# Computational notebook: an antibody Fv against a BON domain-containing protein from *Streptomyces*

The target is a BON domain-containing protein from *Streptomyces*.

Target sequence: MNADESEYRIARFRDRLAREDVAELGVRVEARGETVLLTGTLPTADRRDEILRLADTELAGIPIRADLLIACADPPERSEDLS

Starting antibody, each chain numbered sequentially from its first residue: VH: QVQLQESGPGLVKPSETLSLTCTVSGGSISSGLQRWGWIRQPPGKGLEWIGSIHHSGITNYNPSLKSRVTISVDTSKNQFSLKMNSMTAADTAVYYCARLTPLVIGSIIYLGPRPFDYWGQGTLVTVSS VL: QSALTQPPSVSGAPGQRVAISCTGSSANIGAGMPVHWYQQLPRTAPKLLIYGNDKRPSGVPDRFSGSQSGTSASLVITGLQPEDEADYFCQSFDVSTRSWVFGTGTKVTVL

Co-folded model of the target and the binder:
């Protein structure tokens, strides 16, 4: 996957976050070298997990680092296998 | 516990297509951020990643194999599959399926560099000369 | 398509310490991509041994430890035991090829 395709997909993901059906404007999406960095503060772990699922789908094949804080200070619980 | 099991023919003729299926039990293939992958190992040699799939259908392939590999998922059967065209003797290997799980370090979540935390037993595929 | 380089074999007596190097490049380990390690016992599938450079999954003894520096990583086994005789593979992600890369593998022999 070349750099132009990565930039296109990152732009599409930013647009997806801005759509009314998602409406997430508090998450910053940055290209940091070959990795995409997501930063921001979200109200709940469920919301964070929704954003992570969108990123994982839209940016498949691109390394993603997510530093997404939860306003109620709960630790991240849903990014792991819950078996 | 999540368990994975490969199934398919152990013998493939040169130029034909390999078709393998991985059946997942003890957990759902539709688990949120998990990915499902195929890896191969020629006898006595190292491991080569083939590709991976998310249950939504999104794939990522090893660039060296991409032109002849298709990975698919059937969530209703809790299975994902590998097709590899134009098999040659060099493709003789043990084929593994595996689960890729997000890496969590403190508050940081890594979705790209997932470790392979559960593996199937592997199935030997021989390409007859 | 580049592999991570490992020594082909290392050996030690029971109770000793062995170390396995994993040498990558600026496109993988040197790009900040984490290193995972797998143990493959004879005639079995690989098993996740270390993830995220230095984390142990549940059930992996603390005599196994990992580290990363620069473009390289290391797996250390202290208190070597006969059941540690296996092949060990490192793994990282290569950002230039957008693919997983495995190390060349190291056979650990317990004398």
């Amino acid at each position: 996957m070349n750099a132009d395709e990565s930039e296109y997909r990152i732009a599409r993901f930013r647009d997806r976050l801005a759509r009314e059906d998602v409406a997430e404007l508090g998450v910053r999406v940055e290209a940091r070298g070959e990795t995409v960095l997501l930063t921001g503060t979200l109200p709940t772990a469920d919301r964070r997990d929704e954003i992570l699922r969108l990123a994982d789908t839209e940016l498949a094949g691109i390394p993603i680092r997510a530093d997404l804080l939860i306003a109620c200070a709960d630790p991240p619980e849903r990014s792991e296998d819950l078996s | 516990q999540v368990q994975l099991q490969e199934s398919g023919p152990g013998l493939v003729k040169p130029s034909e297509t390999l078709s393998l299926t991985c059946t997942v039990s003890g957990g759902s293939i539709s688990s949120g951020l998990q990915r499902w992958g195929w890896i191969r190992q020629p006898p006595g040699k190292g491991l080569e990643w083939i590709g991976s799939i998310h249950h939504s259908g999104i794939t990522n392939y090893n660039p060296s194999l991409k032109s002849r590999v298709t990975i698919s998922v059937d969530t209703s059967k809790n299975q994902f599959s590998l097709k590899m065209n134009s098999m040659t003797a060099a493709d003789t290997a043990v084929y593994y399926c595996a689960r890729l799980t997000p890496l969590v370090i403190g508050s940081i979540i890594y979705l790209g560099p997932r470790p392979f935390d559960y593996w199937g037993q592997g199935t030997l595929v021989t390409v007859s000369s | 398509q580049s592999a991570l380089t490992q020594p082909p074999s290392v050996s030690g007596a029971p109770g000793q310490r062995v170390a396995i190097s994993c040498t990558g490049s600026s496109a993988n380990i040197g790009a900040g991509m984490p290193v995972h390690w797998y143990q493959q016992l004879p005639r079995t599938a690989p098993k996740l041994l270390i993830y995220g450079n230095d984390k142990r999954p549940s059930g992996v003894p603390d005599r196994f430890s990992g580290s990363q520096s620069g473009t390289s990583a290391s797996l250390v086994i202290t208190g070597l035991q006969p059941e540690d005789e296996a092949d060990y593979f490192c793994q990282s992600f290569d950002v230039s090829t957008r693919s997983w890369v495995f190390g060349t593998g190291t056979k650990v022999t317990v004398l």

All structures and binding effects below are computed; none has been measured.

## Step 1: heavy-chain G32S and S56L

The starting design is the current lead. Heavy-chain G32S in CDR-H1 replaces a glycine that only grazes the target's Arg53. Heavy-chain S56L in CDR-H2 replaces a serine without a lasting target contact. Together the replacements are predicted to be harmless, with affinity about the same, and the lead stays as it was. Ser32 still only grazes Arg53, and Leu56 finds no stable partner. With so little contact changed, a flat prediction is unsurprising.

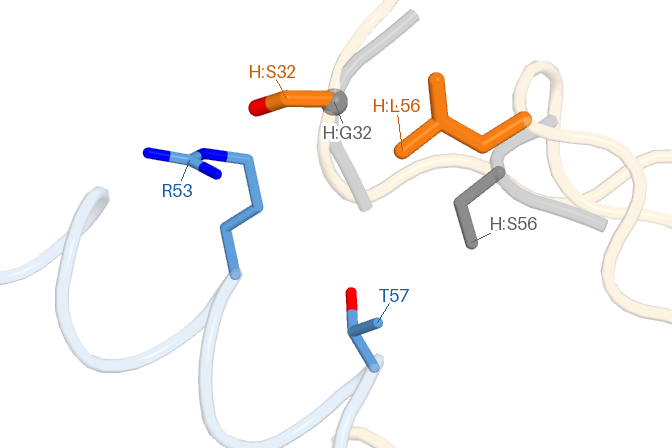
Close-up of heavy-chain G32S and S56L near target Arg53 and Thr57, with the old side chains gray, the new ones orange and the target's residues blue. Each close-up shows one of several predicted models, with close polar atoms joined by dashes; the description keeps to bonds found in a majority of the models.

## Step 2: heavy-chain Q34S and N60S, light-chain F93I and V95L

Four replacements go into the starting design. Heavy-chain Gln34 (CDR-H1) has no lasting target contact, and Asn60 (CDR-H2) grazes Gly61. In CDR-L3, light-chain Phe93 lies against Pro63 and Val95 against Glu34. The set is predicted to be strongly harmful and is dropped. The model gives no trustworthy placement of the variant, so there are no new contacts to read, and the loss cannot be assigned to any one of the four.

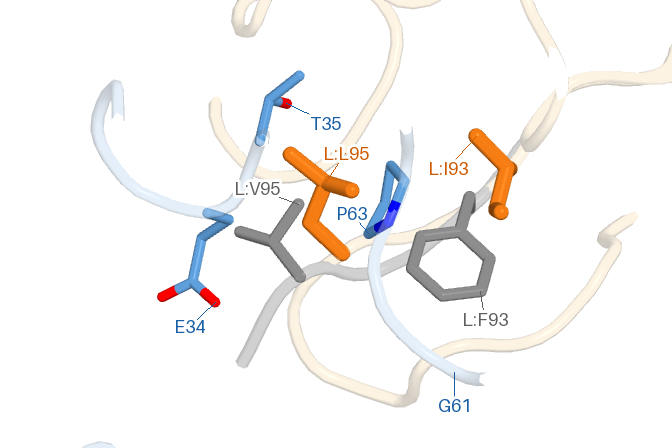
Close-up of light-chain V95L and F93I near target Glu34, Thr35, Gly61 and Pro63.

## Step 3: heavy-chain R114K and light-chain V95L

Heavy-chain R114K, in CDR-H3, swaps one positive residue for another where Arg114 forms a salt bridge with the target's Asp56. Light-chain V95L enlarges the side chain beside Glu34. Predicted affinity is lower, and the starting design remains the lead. Yet Lys114 keeps the salt bridge, Leu95 adds Pro63 to its contact with Glu34, heavy-chain Ser107 gains a hydrogen bond with Asp67, and the light-chain Arg98 side chain gains one to the backbone of Met1. The contacts do not explain this predicted loss.

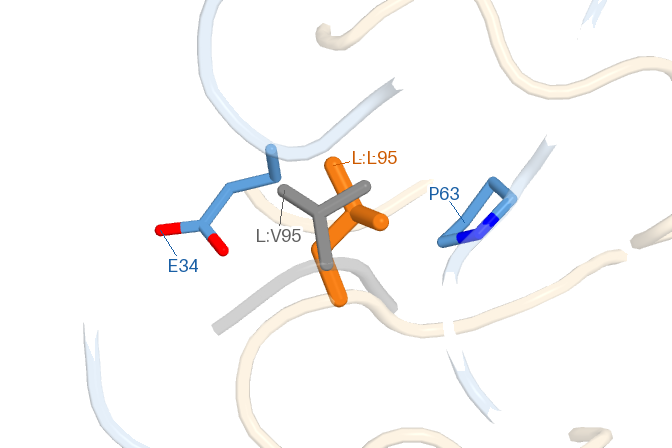
Close-up of light-chain V95L near target Glu34 and Pro63.

## Step 4: heavy-chain G32S, S56L, I58T and N60L

G32S and S56L return, joined by two more CDR-H2 replacements in the starting design. Heavy-chain Ile58 rests against the target's Thr57, and Asn60 grazes Gly61. The four together are predicted to improve binding, and this design becomes the current lead. Leu60 now sits firmly against Gly61, while Thr58 makes only light contact with Thr57 and Ala60, and Leu56 grazes Arg53. Since the first pair alone changed little, the predicted gain depends on adding I58T, N60L or both; the nonpolar contact of Leu60 is a plausible contributor.

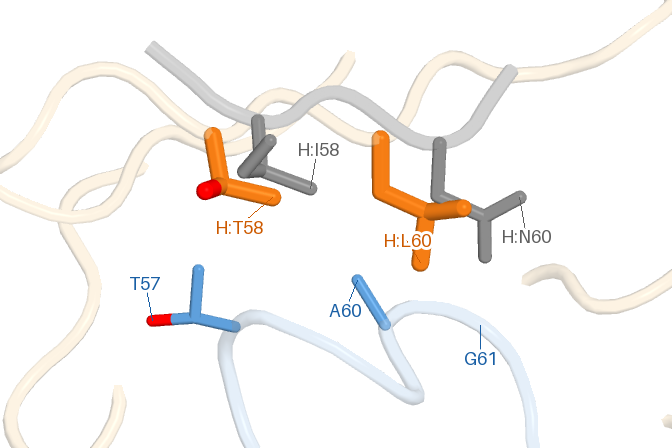
Close-up of heavy-chain I58T and N60L near target Thr57, Ala60 and Gly61.

## Step 5: heavy-chain H54F and Y110K

In CDR-H2, heavy-chain His54 lies against the target's Arg53; in CDR-H3, Tyr110 lies against Arg65. H54F substitutes a nonpolar ring, and Y110K a positive charge. The pair is predicted to impair binding severely, so the lead is unchanged. No dependable pose comes out of the model. Lys110 would bring like charge towards Arg65, which may contribute, but the two replacements are not separated.

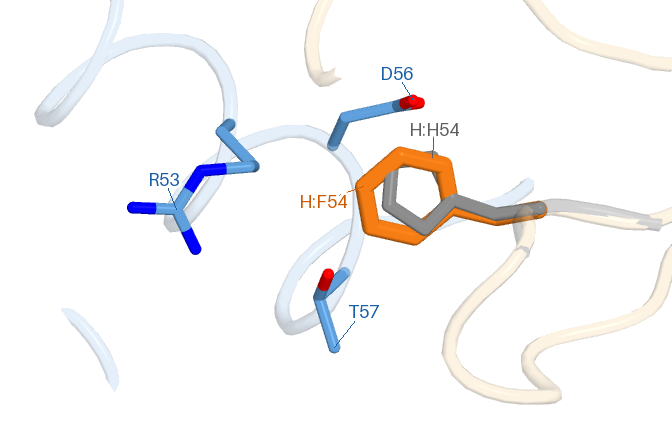
Close-up of heavy-chain H54F, laid onto the earlier design's pose, near target Arg53, Asp56 and Thr57.

## Step 6: heavy-chain S107Q and light-chain F93L

Heavy-chain Ser107, in CDR-H3, hydrogen-bonds with the target's Asp67. Light-chain Phe93, in CDR-L3, rests on Pro63. S107Q lengthens a polar side chain, and F93L trades an aromatic ring for a smaller nonpolar group. A predicted gain follows, and both replacements are carried forward in the new current lead. Gln107 keeps the bond with Asp67 and also reaches Leu69; Leu93 stays on Pro63; and heavy-chain Tyr110 gains a hydrogen bond with Arg65. The longer reach of Gln107 may help, though the credit is shared.

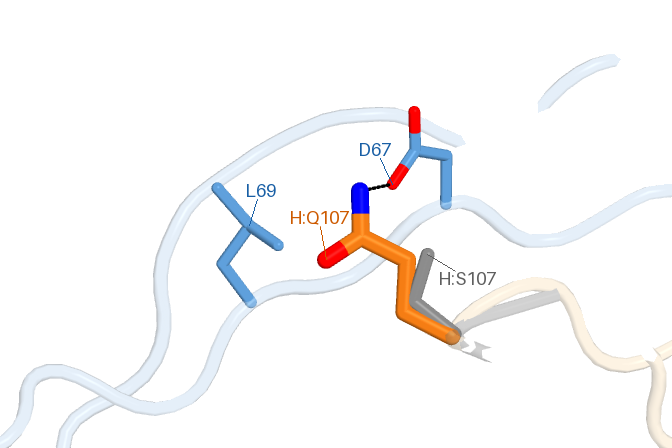
Close-up of heavy-chain S107Q near target Asp67 and Leu69.

## Step 7: heavy-chain T58Q, I108K and I109Q, light-chain R98A

Heavy-chain Thr58 grazes Thr57 and Ala60. Ile108 contacts Arg65 and Asp67, while Ile109 lies against Arg48 and Leu52 and exchanges backbone hydrogen bonds with Ala66. Light-chain Arg98 forms a salt bridge with Glu5 and touches Gly61 and Ile62, despite having the like-charged Arg9 nearby. Replacing all four is predicted to be very harmful, and the lead is kept. The variant has no reliable modelled pose. Losing the positive partner of Glu5 is one possible cause among several.

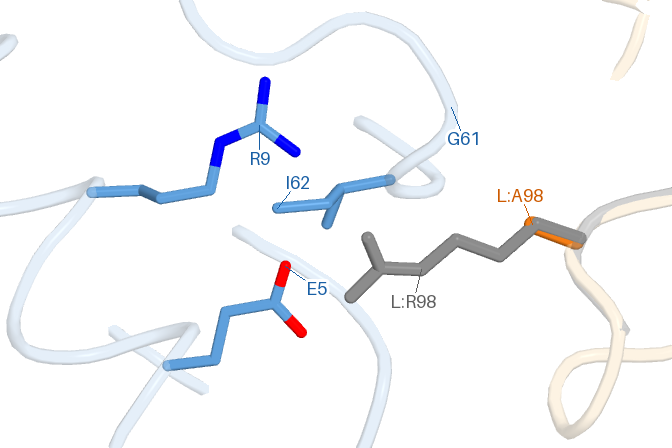
Close-up of light-chain R98A, laid onto the earlier design's pose, near target Glu5, Arg9, Gly61 and Ile62.

## Step 8: heavy-chain S32A, L33K and Q107N, light-chain R98I

Heavy-chain Ser32 grazes Asp49 and Arg53, and its neighbour Leu33 rests against Leu52 and Arg53. Gln107 bonds with Asp67 and touches Leu69, and light-chain Arg98 pairs with Glu5. With all four replaced, predicted affinity is far lower; the current lead stands. Again no credible pose is found. Lys33 would put a positive charge near Arg53, a likely mismatch, but its share of the loss is unknown.

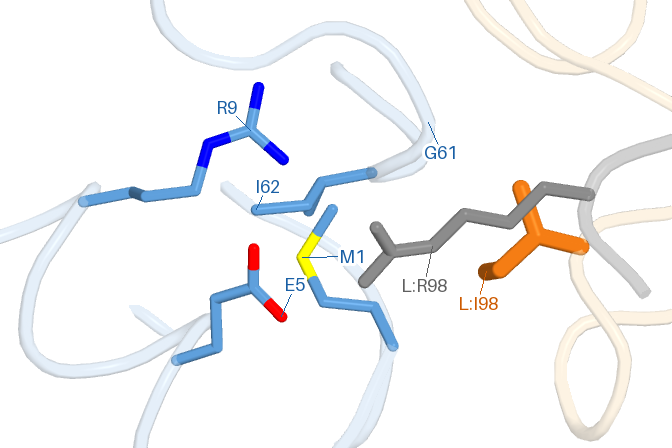
Close-up of light-chain R98I near target Met1, Glu5, Arg9, Gly61 and Ile62.

## Step 9: heavy-chain I109S and light-chain L93S

Both replacements put a small polar serine where a nonpolar side chain meets the target: heavy-chain Ile109 against Arg48 and Leu52, and light-chain Leu93 against Pro63. They are predicted to be strongly harmful together, and neither is kept. The modelled binder shifts on the target, and neither serine holds a stable contact. Heavy-chain Leu60 loses Ala60, Gln107 its bond with Asp67, and Tyr110 its bond with Arg65. Lost nonpolar contact probably contributes.

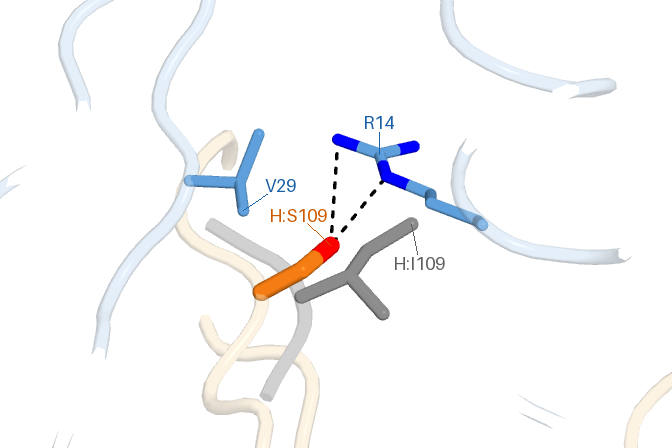
Close-up of heavy-chain I109S, with the old binder laid onto the new pose, near target Arg14 and Val29.

## Step 10: heavy-chain L111F and R114H

Heavy-chain Leu111, in CDR-H3, rests on Leu52 and Ile64 and shares backbone hydrogen bonds with Ile64. Arg114 holds its salt bridge with Asp56. L111F adds an aromatic ring; R114H offers a shorter, more weakly basic side chain. The pair is predicted to be harmful, and the lead does not change. Phe111 keeps the old contacts and adds Asp56, but His114 has no lasting contact, and heavy-chain Leu33 loses Arg53. The missing salt bridge is a reasonable suspect.

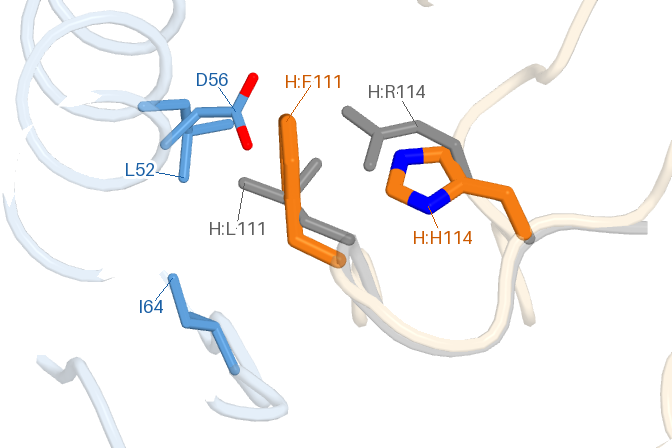
Close-up of heavy-chain L111F and R114H near target Leu52, Asp56 and Ile64.

## Step 11: heavy-chain L111S and light-chain R98L

L111S places a small polar residue where heavy-chain Leu111 meets Leu52 and Ile64. R98L removes the light-chain charge that pairs with Glu5. A large predicted loss results, and the current lead is retained. The variant cannot be placed with confidence. Either change could weaken the interface, one by removing nonpolar contact and the other by removing charge, and this step cannot tell them apart.

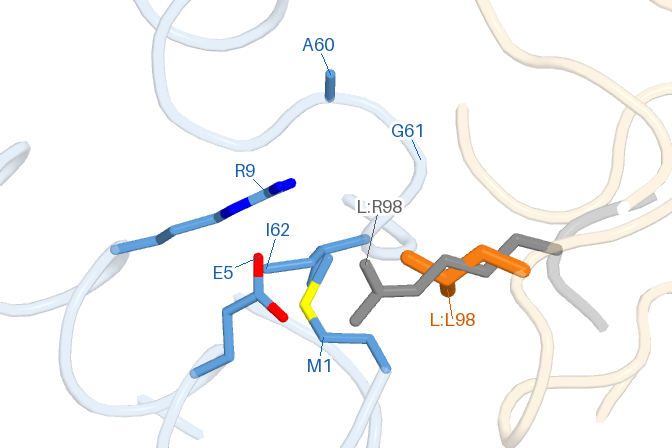
Close-up of light-chain R98L near target Met1, Glu5, Arg9, Ala60, Gly61 and Ile62.

## Step 12: heavy-chain I108A and light-chain L93A

Here two nonpolar side chains are cut down to alanine. Heavy-chain Ile108 contacts Arg65 and Asp67, and light-chain Leu93 contacts Pro63. Predicted affinity is lower, so both originals remain. Ala108 merely skims Arg65, Ala66 and Asp67, while Ala93 has no lasting contact. Heavy-chain Gln107 also loses its bond with Asp67, and light-chain Arg98 its contact with Gly61. The smaller side chains probably leave too little contact surface.

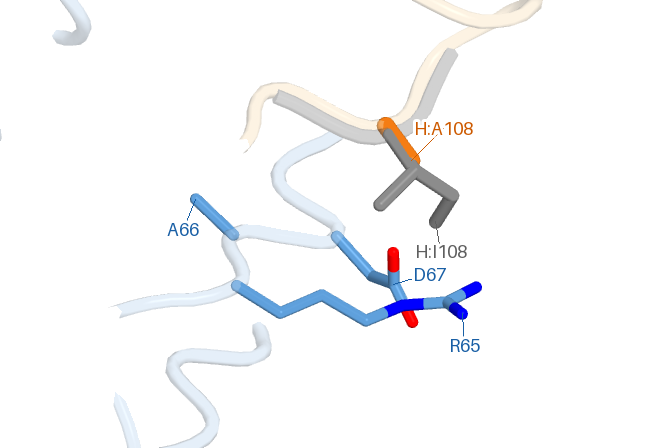
Close-up of heavy-chain I108A near target Arg65, Ala66 and Asp67.

## Step 13: heavy-chain L33D and Y110M, light-chain L93F and R98K

Heavy-chain Leu33 rests on Leu52 and Arg53, and Tyr110 both touches and hydrogen-bonds with Arg65. Light-chain Leu93 sits on Pro63, and Arg98 pairs with Glu5. L93F restores the starting residue, and R98K preserves positive charge. The combination is predicted to impair binding badly, and the lead holds. No trustworthy pose is available. Asp33 would set a charge against nonpolar Leu52, which may matter, but the blame remains shared.

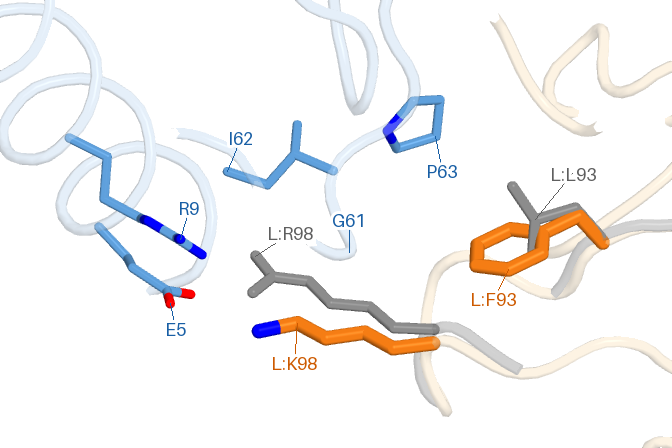
Close-up of light-chain R98K and L93F, laid onto the earlier design's pose, near target Glu5, Arg9, Gly61, Ile62 and Pro63.

## Step 14: heavy-chain L111F and light-chain L93M

L111F returns at the heavy-chain contact with Leu52 and Ile64, now beside L93M at the light-chain contact with Pro63. Together they are predicted to be strongly harmful, and the lead is unchanged. Locally, contact grows: Phe111 adds Asp56, Met93 adds Gly61, and heavy-chain Thr58 rests on Thr57. Elsewhere, Ile109 loses Leu52, Tyr110 its hydrogen bond with Arg65, and light-chain Arg98 its contact with Gly61. The larger ring may disturb its neighbours.

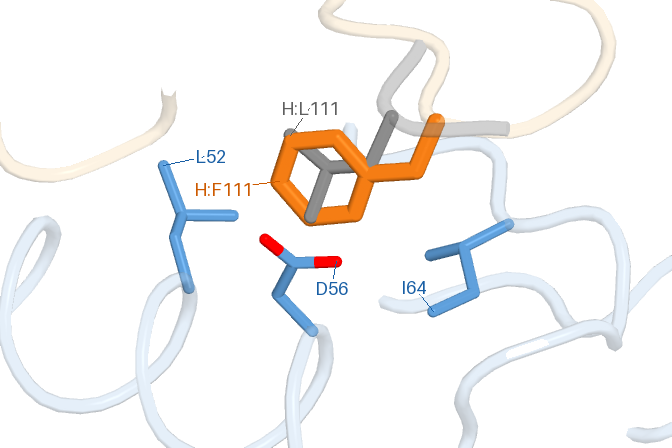
Close-up of heavy-chain L111F near target Leu52, Asp56 and Ile64.

## Step 15: heavy-chain L33F and L60V

Heavy-chain Leu33 meets Leu52 and Arg53; Leu60 meets Ala60 and Gly61. L33F brings in a larger aromatic side chain, and L60V a slightly smaller nonpolar one. This pair, too, has lower predicted affinity and is set aside. Phe33 keeps both partners and adds Asp49, while Val60 keeps Ala60 and Gly61. Nothing in these contacts accounts for the loss.

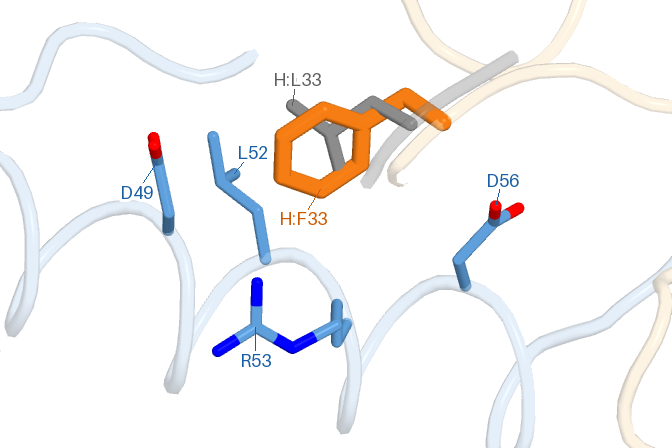
Close-up of heavy-chain L33F near target Asp49, Leu52, Arg53 and Asp56.

## Step 16: heavy-chain H55D and light-chain W100Y

Heavy-chain His55, in CDR-H2, and light-chain Trp100, in CDR-L3, both lack a lasting target contact. H55D introduces a negative charge; W100Y exchanges one aromatic residue for another. They are predicted to be helpful together, and the design carrying both becomes the current lead. Asp55 forms a salt bridge with the target's Arg53, and heavy-chain His54 gains contact with Asp56 and a hydrogen bond with Thr57. Tyr100 still touches nothing on the target. The new charge pairing is the likelier source of the gain, though H55D was not tried alone.

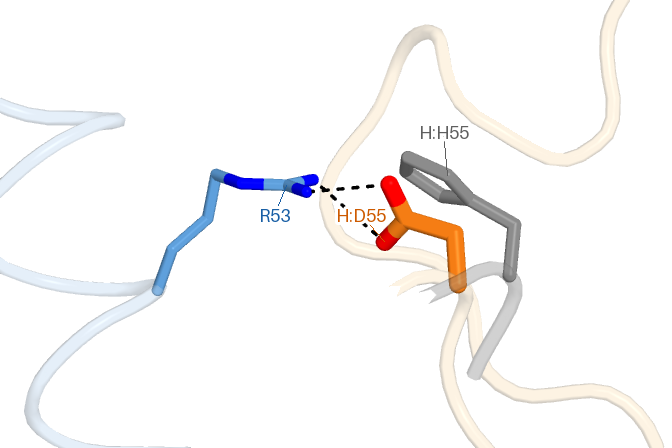
Close-up of heavy-chain H55D near target Arg53.

## Step 17: heavy-chain G112A and light-chain R98E

Heavy-chain Gly112, in CDR-H3, has no lasting target contact. Light-chain Arg98 has a salt bridge with Glu5, a hydrogen bond with Ser6, and contacts with Gly61 and Ile62. G112A adds a small side chain, while R98E reverses a charge. The result is a predicted loss, and neither replacement is adopted. Ala112 grazes Pro63 and Ile64, and heavy-chain Gln107 now touches Asp67, but Glu98 retains only Gly61 and adds Met1. A negative charge cannot form the salt bridge with Glu5, which probably contributes.

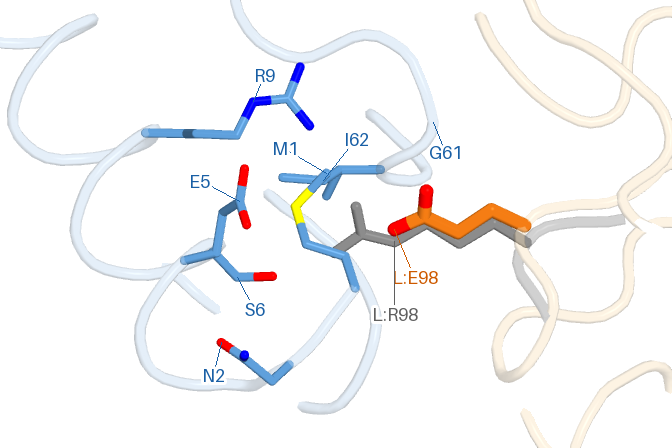
Close-up of light-chain R98E near target Met1, Asn2, Glu5, Ser6, Arg9, Gly61 and Ile62.

## Step 18: heavy-chain L60Y and G112E

L60Y puts a bulky aromatic side chain where heavy-chain Leu60 meets Ala60 and Gly61. G112E places a charged side chain at a glycine without a lasting target contact. The pair is predicted to be severely harmful, and the lead from the H55D and W100Y step stays. No reliable pose emerges. Both replacements add bulk, which may be hard to fit, but their effects are not separated.

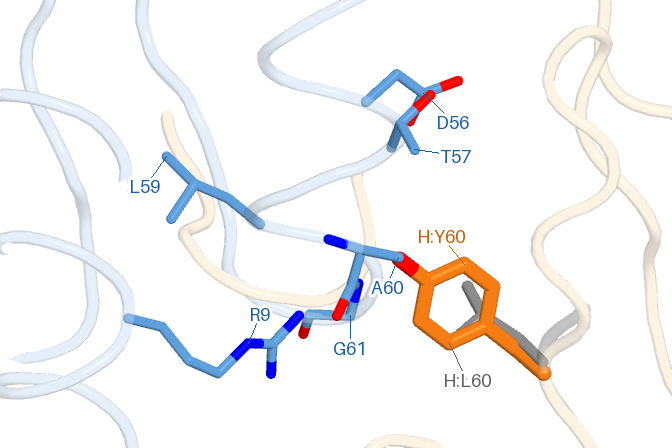
Close-up of heavy-chain L60Y, laid onto the earlier design's pose, near target Arg9, Asp56, Thr57, Leu59, Ala60 and Gly61.

## Final design

The best design overall carries heavy-chain G32S, H55D, S56L, I58T, N60L and S107Q, with light-chain F93L and W100Y. Its predicted affinity is far higher than that of the starting antibody.

Final antibody: VH: QVQLQESGPGLVKPSETLSLTCTVSGGSISSSLQRWGWIRQPPGKGLEWIGSIHDLGTTLYNPSLKSRVTISVDTSKNQFSLKMNSMTAADTAVYYCARLTPLVIGQIIYLGPRPFDYWGQGTLVTVSS VL: QSALTQPPSVSGAPGQRVAISCTGSSANIGAGMPVHWYQQLPRTAPKLLIYGNDKRPSGVPDRFSGSQSGTSASLVITGLQPEDEADYFCQSLDVSTRSYVFGTGTKVTVL

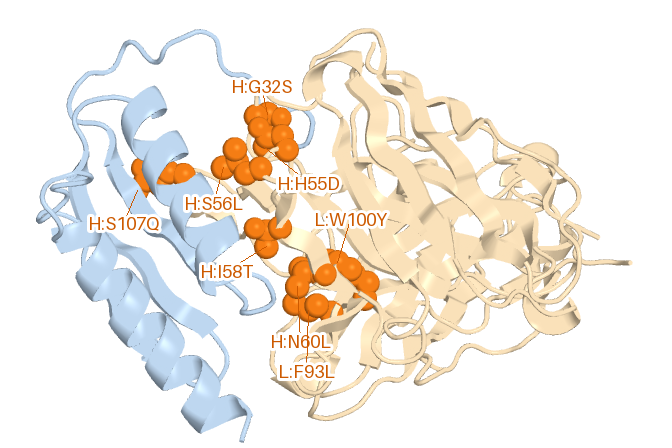
The whole final complex, with the target pale blue, the binder pale orange and the side chains that differ from the start shown as orange spheres.

## What this target wants from a binder

The predictions favor a nonpolar core in CDR-H3. Heavy-chain Ile108, Ile109 and Leu111 meet a surface that includes Leu52, Ile64 and the Arg65 to Asp67 strand. Polar, charged or smaller replacements there appear only in losing combinations, as does the larger Phe111. Heavy-chain Leu33 and Leu60 also look best as leucine, and light-chain position 93 favors a nonpolar side chain large enough to reach Pro63. Leucine is in the best design, although phenylalanine served in the starting one.

Around that core, charge should be matched. Heavy-chain Arg35, never varied, and Arg114 pair with Asp56; Asp55 pairs with Arg53; light-chain Arg98 pairs with Glu5. Every replacement of Arg98 falls in a losing set, even the charge-preserving lysine, so arginine is the safer choice. Heavy-chain Gln107 and Tyr110 suit the polar edge at Asp67 and Arg65.

What the predictions advise against is lysine facing Arg53 or Arg65, serine in the nonpolar contacts, and added bulk at heavy-chain Leu60 or Gly112. Most of these warnings come from combined replacements, so they remain leanings rather than settled single-residue effects.